Student: A tyrosine sits among hydrophobic residues on the strands of this target, a Tox-REase-7 domain-containing protein. How does the nanobody meet it?

The target is MTVSLNKRFGDAFEAAALSAIRSVVKKTRSYSHALRRITYPDARTDTFLAEVKSGAEVTLTPQIAAQLSIAKEEGLLYYLVVNMQTQVAPEVLARISSHAPSGAEGVAKGMVVRFETSSGKFFRY

The starting nanobody is QVQLVESGGGLVQVGGSLRLSCVVSGSTYTPISLGWYRQAPGKRREMVADILVFGIIEYAGSVKGRFTISRDNAKKTSYLQMNNVKPEDTGVYYCRLVTRSDYWGQGTQVTVSS

A model of the two together, with the target as the first chain:
Amino acid sequence: MTVSLNKRFGDAFEAAALSAIRSVVKKTRSYSHALRRITYPDARTDTFLAEVKSGAEVTLTPQIAAQLSIAKEEGLLYYLVVNMQTQVAPEVLARISSHAPSGAEGVAKGMVVRFETSSGKFFRY
Amino acid sequence: QVQLVESGGGLVQVGGSLRLSCVVSGSTYTPISLGWYRQAPGKRREMVADILVFGIIEYAGSVKGRFTISRDNAKKTSYLQMNNVKPEDTGVYYCRLVTRSDYWGQGTQVTVSS
Repeated sequence: MTVSLNKRFGDAFEAAALSAIRSVVKKTRSYSHALRRITYPDARTDTFLAEVKSGAEVTLTPQIAAQLSIAKEEGLLYYLVVNMQTQVAPEVLARISSHAPSGAEGVAKGMVVRFETSSGKFFRY
Repeated sequence: QVQLVESGGGLVQVGGSLRLSCVVSGSTYTPISLGWYRQAPGKRREMVADILVFGIIEYAGSVKGRFTISRDNAKKTSYLQMNNVKPEDTGVYYCRLVTRSDYWGQGTQVTVSS
């Protein structure tokens, strides 16, 4: 079975990033009640959801919007993991960075991070 | 239930060093994500150092280059190494677990004397 080089690179990046995060449940079927939409976040724990994107640009897709909605409904943090060259649209960055798992003061916010496969390290976007 | 216990505070001379520890007990995601905060008398609690998600480390500008945060995930422990301490570093130091819930330790006093 032949797949495109872009899919192979994206799958390899995702696998490396998820391996580096550790101890996550991958691609769990999740439902946004507010948006009436099913999505499969790449990583889920009891404290956060995370999505891995390796493309050149990330925009606000229905998938990301649904995952943010689910994180709000379930009181979870939200992370978007991109490669070192990915450009994240300002509205996506703003929505993720302002997302909080609850209204309580001092709780952590969502975050966009870069993953560098050569080092296995994460950086703030 | 998750509990956080800080230790290692005490009296330290200006320019000296002190190492704080925070032990997390209870069930939580590992690798742990922890922050260190401090509060001087009459001031708001302020961030000192964080180990954020996935091992990203951030420092308040006033401590960068002098303090080092680390963690040992097997022991569910974070450390704050305080070097070249200054009088303005005096305060109660708290650790905070970065989770969906707001968990704080009881605090440990650090007093910098000349």

Tutor: All structures and outcomes here are computed, not measured. Numbering runs sequentially along each chain. The binder's CDR2 covers that tyrosine, Y79, with V53 and F54, while CDR1 and CDR3 reach the target's T45–T47 loop. The best design so far is our reference.

Student: What does Y29I/F54L do to the binder's affinity?

Tutor: It raises predicted affinity and becomes the reference. In CDR1, I29 loses tyrosine's hydrogen bond to the target's I21 backbone, and L54 gives up target Y79 and V113. But the pose shifts: binder T30 now hydrogen-bonds to target D46, and binder I32 meets target T47, which may outweigh those losses.

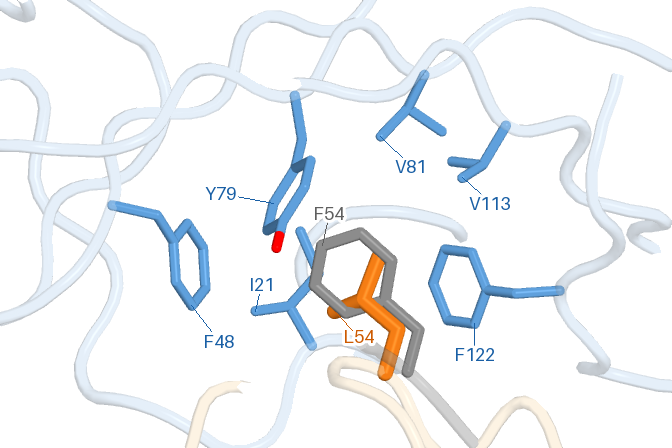
F54L, old side chain gray and new orange, with target I21, Y79 and F122 in blue. Here and below, any dashes link polar atoms that lie close in one sampled model; the text follows the consensus of the predictions, so the two can differ.

Student: Would I regret ordering L54F/D102V?

Tutor: No, predicted binding improves, and both mutations carry forward. The restored phenylalanine adds target F48, Y79 and V113 to I21 and F122. In CDR3, V102 rests against target V107, which aspartate only grazed. Both plausibly bury more hydrophobic surface.

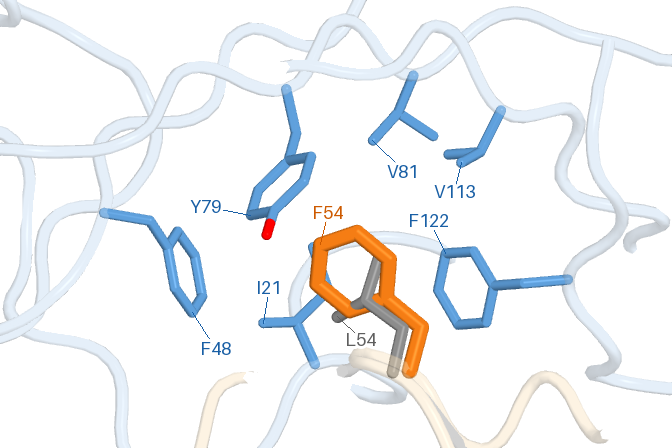
L54F among target F48, Y79 and V113.

Student: Is I29V/F54L going to bind worse?

Tutor: Yes, far worse, by prediction. The shorter V29 only brushes target D46 and T47, and L54 loses target F48 and V113. Leucine appeared in an earlier improvement, so its effect may depend on the accompanying mutation and pose.

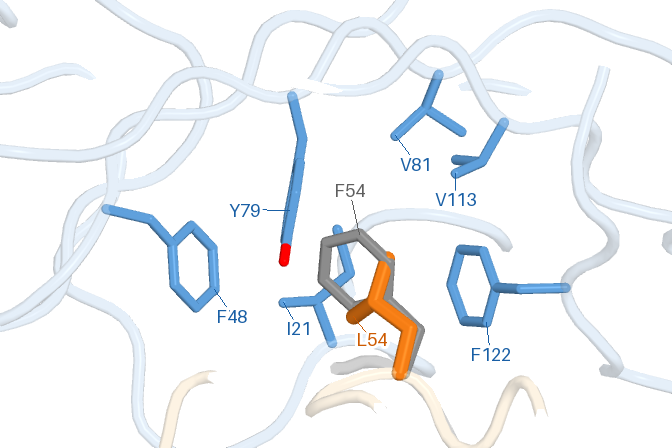
F54L beside target I21, F48 and V113.

Student: What does F54W/I56V do to affinity?

Tutor: It lowers predicted affinity sharply. W54 keeps phenylalanine's partners and adds target A50 and V81, while V56 in CDR2 still touches target F122 and F123. The contacts don't explain the drop, though tryptophan might crowd the site.

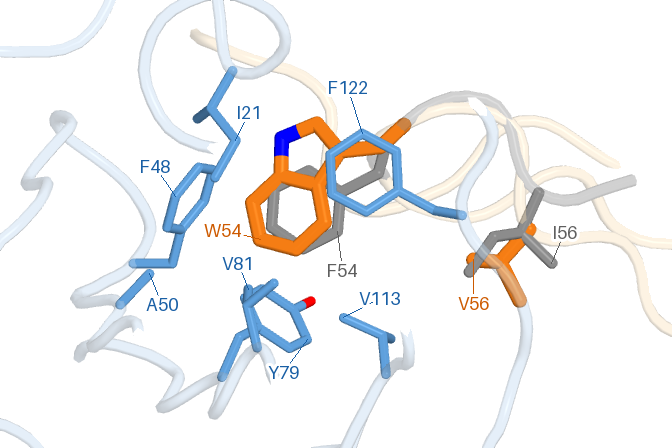
F54W/I56V with target A50, V81 and F122.

Student: Is T30S/V53T something I'd regret ordering?

Tutor: Probably; modelled binding gets worse. S30 keeps a backbone hydrogen bond to target T47 but loses T45 and D46. T53 stays against target F48 and Y79 and hydrogen-bonds to the latter, perhaps too little to repay burying a hydroxyl.

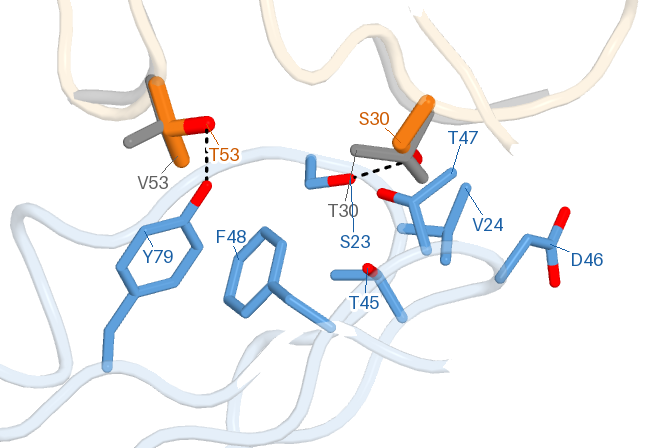
T30S/V53T near target D46, T47 and Y79.

Student: Will T30A/I56V bind worse?

Tutor: Yes, it is predicted to be much weaker. Alanine has no hydroxyl and loses the hydrogen bonds to target D46 and T47, and binder I29 comes off that loop too. V56 keeps its partners and adds target R124, so I suspect the loop, though neither mutation is isolated.

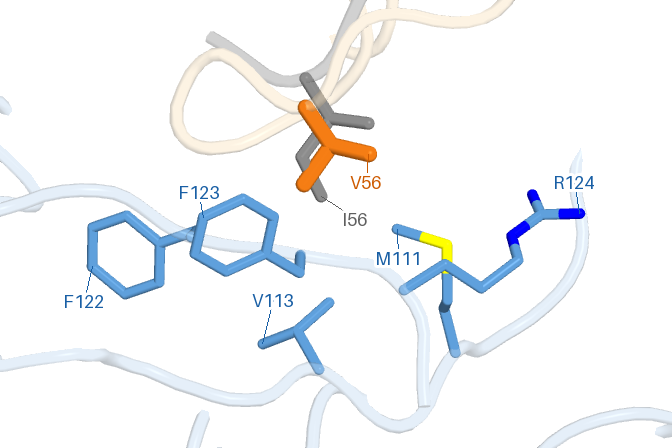
I56V beside target F122, F123 and R124.

Student: How does I29S/T30S affect affinity?

Tutor: Predicted affinity holds steady, and the reference stays. S29 only skims target D46 and T47, but this time S30 retains the hydrogen bonds to both. That suggests those bonds matter more than bulk at binder position 29.

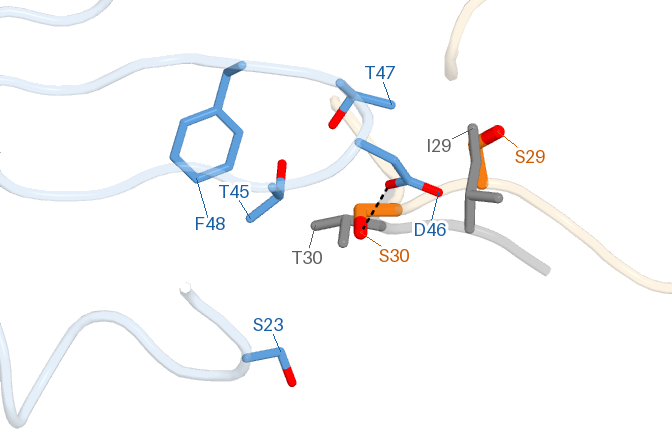
I29S/T30S along target T45, D46 and T47.

Student: Would I regret I29T/I32G?

Tutor: Probably; computed binding falls steeply. Binder I32, in CDR1, lies against target T47, F48, L77 and Y79, whereas glycine hardly reaches L77 and Y79. T29 keeps target D46 but not T47. Removing the side chain at 32 likely leaves a gap and loosens the loop.

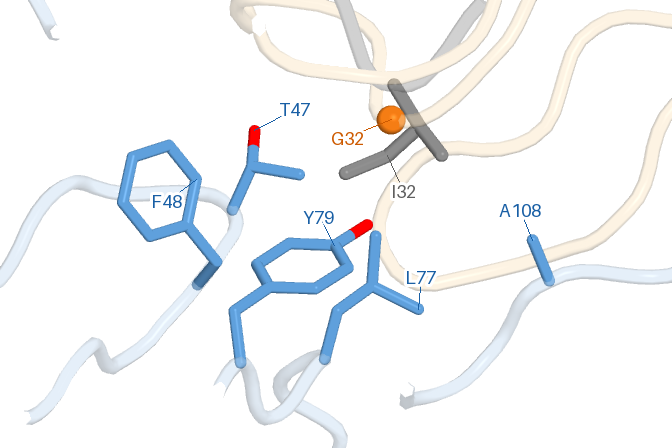
I32G facing target F48, L77 and Y79.

Student: Is F54Y/I56T going to bind worse?

Tutor: Yes, far worse in the prediction. This candidate cannot be placed reliably, so its contacts are unknown. Both mutations bring hydroxyls to positions that faced hydrophobic target residues such as F122, a possible cause.

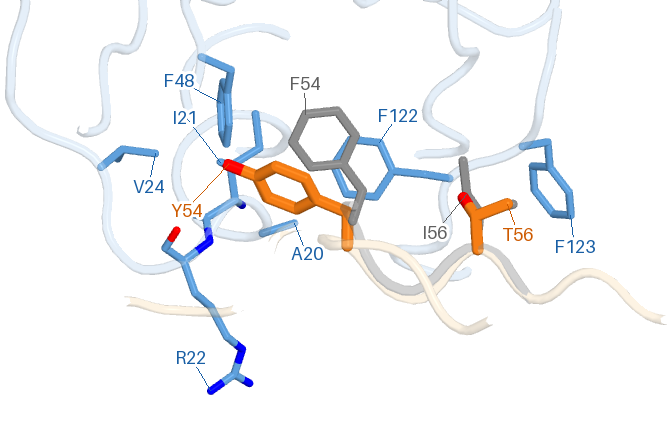
F54Y/I56T laid onto the reference's pose, near target I21, F48 and F122.

Student: What does L52F/I56V do to affinity?

Tutor: It lowers expected affinity. In CDR2, L52 only grazed target R124, while F52 leans on target M111. V56 adds target R124, but binder I29 loses target T47. The new contacts apparently don't compensate for that loss or the shorter side chain at 56.

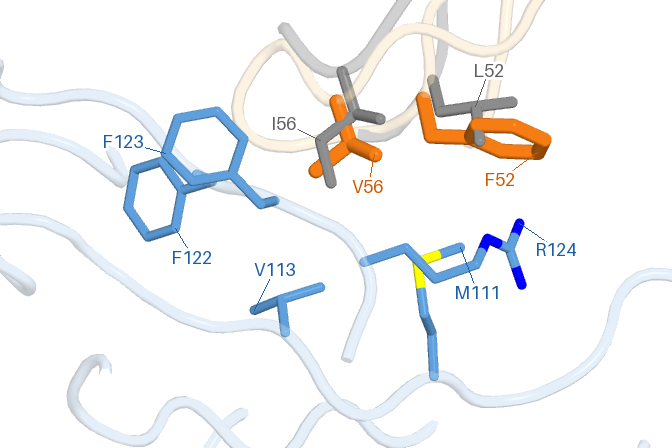
L52F/I56V with target M111, F123 and R124.

Student: Is V98G/R100P an order I'd regret?

Tutor: Probably; predicted binding weakens. In CDR3, G98 loses a light touch on target V107 and A108. P100 trades arginine's hydrogen bonds to the target's D46 and E74 backbone for contact with target P101 and a backbone bond to A108. Binder T30 also releases target D46, so the exchange may cost both loops their hold there.

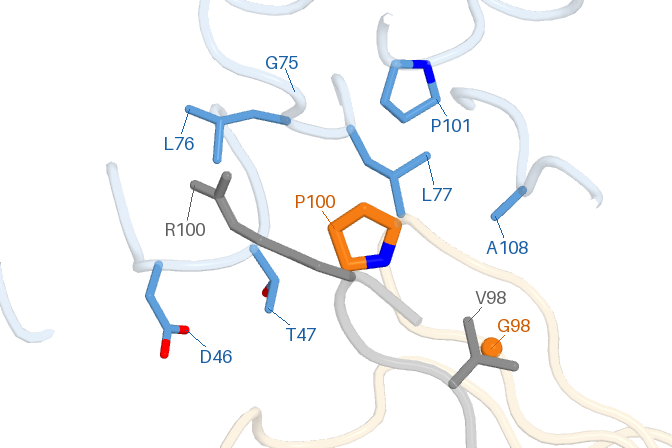
V98G/R100P near target D46, P101 and A108.

Student: Will V53T/V98P bind worse?

Tutor: Yes, worse as modelled. T53 hydrogen-bonds to target Y79 and P98 settles on target A108, but binder residues 53 and 54 both lose target F48. Both candidates carrying T53 fall behind, hinting that this spot prefers a nonpolar side chain.

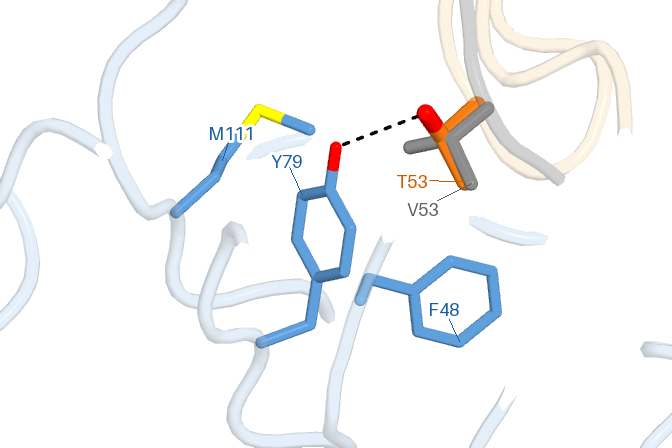
V53T beside target F48 and Y79.

Student: What happens to affinity with L52D/E58Y?

Tutor: It is predicted to drop. In CDR2, Y58 lies against target R124 but cannot form glutamate's salt bridge, and D52 brings a charge near the nonpolar target M111. Either could hurt, as could binder F54 losing target F48.

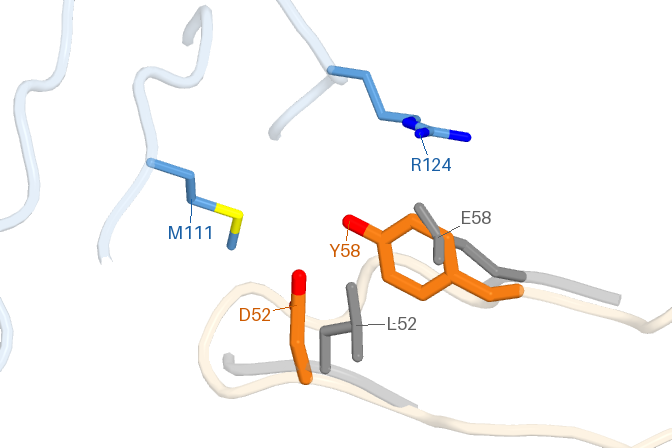
L52D/E58Y with target M111 and R124.

Student: Would I regret ordering T30D/L52F?

Tutor: Probably; expected binding is far worse. D30 forms a salt bridge with target R22 but leaves the T45–T47 loop, as does binder I29, possibly because target D46 repels the new charge. F52 makes only glancing contact with target M111 and R124.

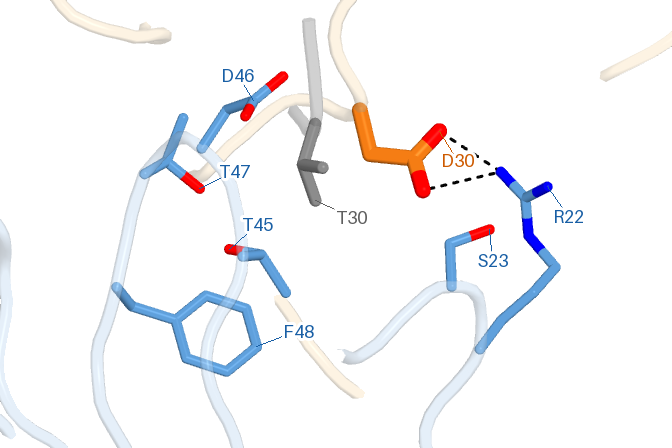
T30D near target R22, D46 and T47.

Student: Is T30A/I56L going to bind worse?

Tutor: Yes, the predicted loss is large. A30 again forfeits the hydrogen bonds to target D46 and T47. L56, branched differently from isoleucine, keeps target F123 but swaps F122 for M111. Either change could contribute.

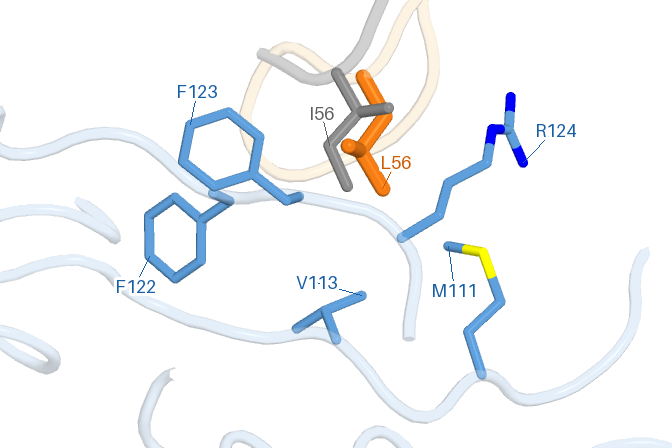
I56L among target M111, F122 and F123.

Student: What does I56T/E58D do to affinity?

Tutor: It greatly lowers computed affinity. D58 preserves the salt bridge to target R124, but T56 loses target F123 and scarcely reaches F122. A small polar residue probably suits those rings poorly, though the shorter acid may also matter.

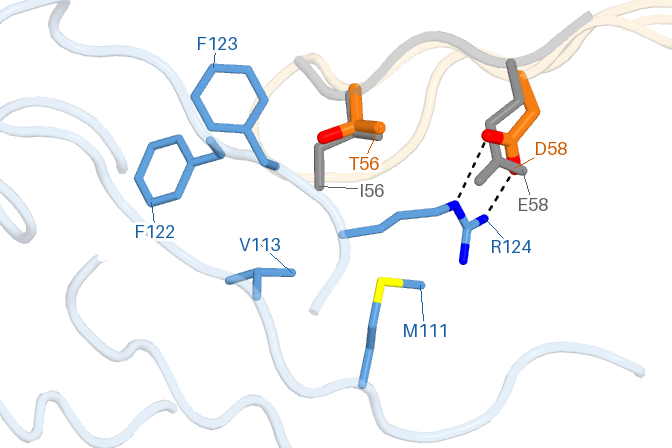
I56T/E58D beside target F122, F123 and R124.

Student: Which candidate comes out best overall?

Tutor: The one produced by L54F/D102V, which differs from the start by Y29I/D102V. It is predicted to bind far better than the start, with moderate confidence in its interface.

Its sequence is QVQLVESGGGLVQVGGSLRLSCVVSGSTITPISLGWYRQAPGKRREMVADILVFGIIEYAGSVKGRFTISRDNAKKTSYLQMNNVKPEDTGVYYCRLVTRSVYWGQGTQVTVSS

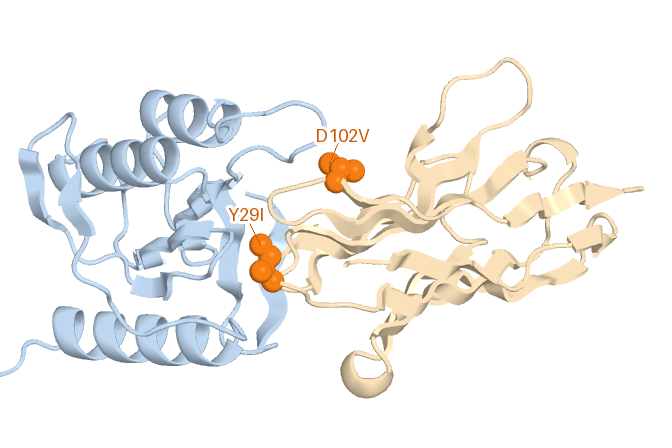
The whole complex, target pale blue and binder pale orange, with Y29I/D102V as orange spheres.

Student: So what does this target want from a binder?

Tutor: The predictions favor a hydrophobic center with polar anchors, though paired mutations leave individual roles inferred. Binder I32, V53 and F54 cover target F48 and Y79, binder I56 fits target F122 and F123, and binder V102 meets target V107. Around them, the binder's T30 hydrogen-bonds to target D46 and T47, its R100 holds the target backbone at D46 and E74, and its E58 pairs with target R124. Isoleucine suits binder position 29, but serines at 29 and 30 together do about as well.

On the binder, the predictions favor avoiding alanine or aspartate at 30, glycine at 32, tryptophan at 54, hydroxyls at 53, 54 or 56, valine or leucine at 56, and loss of the charged side chains at 58 and 100.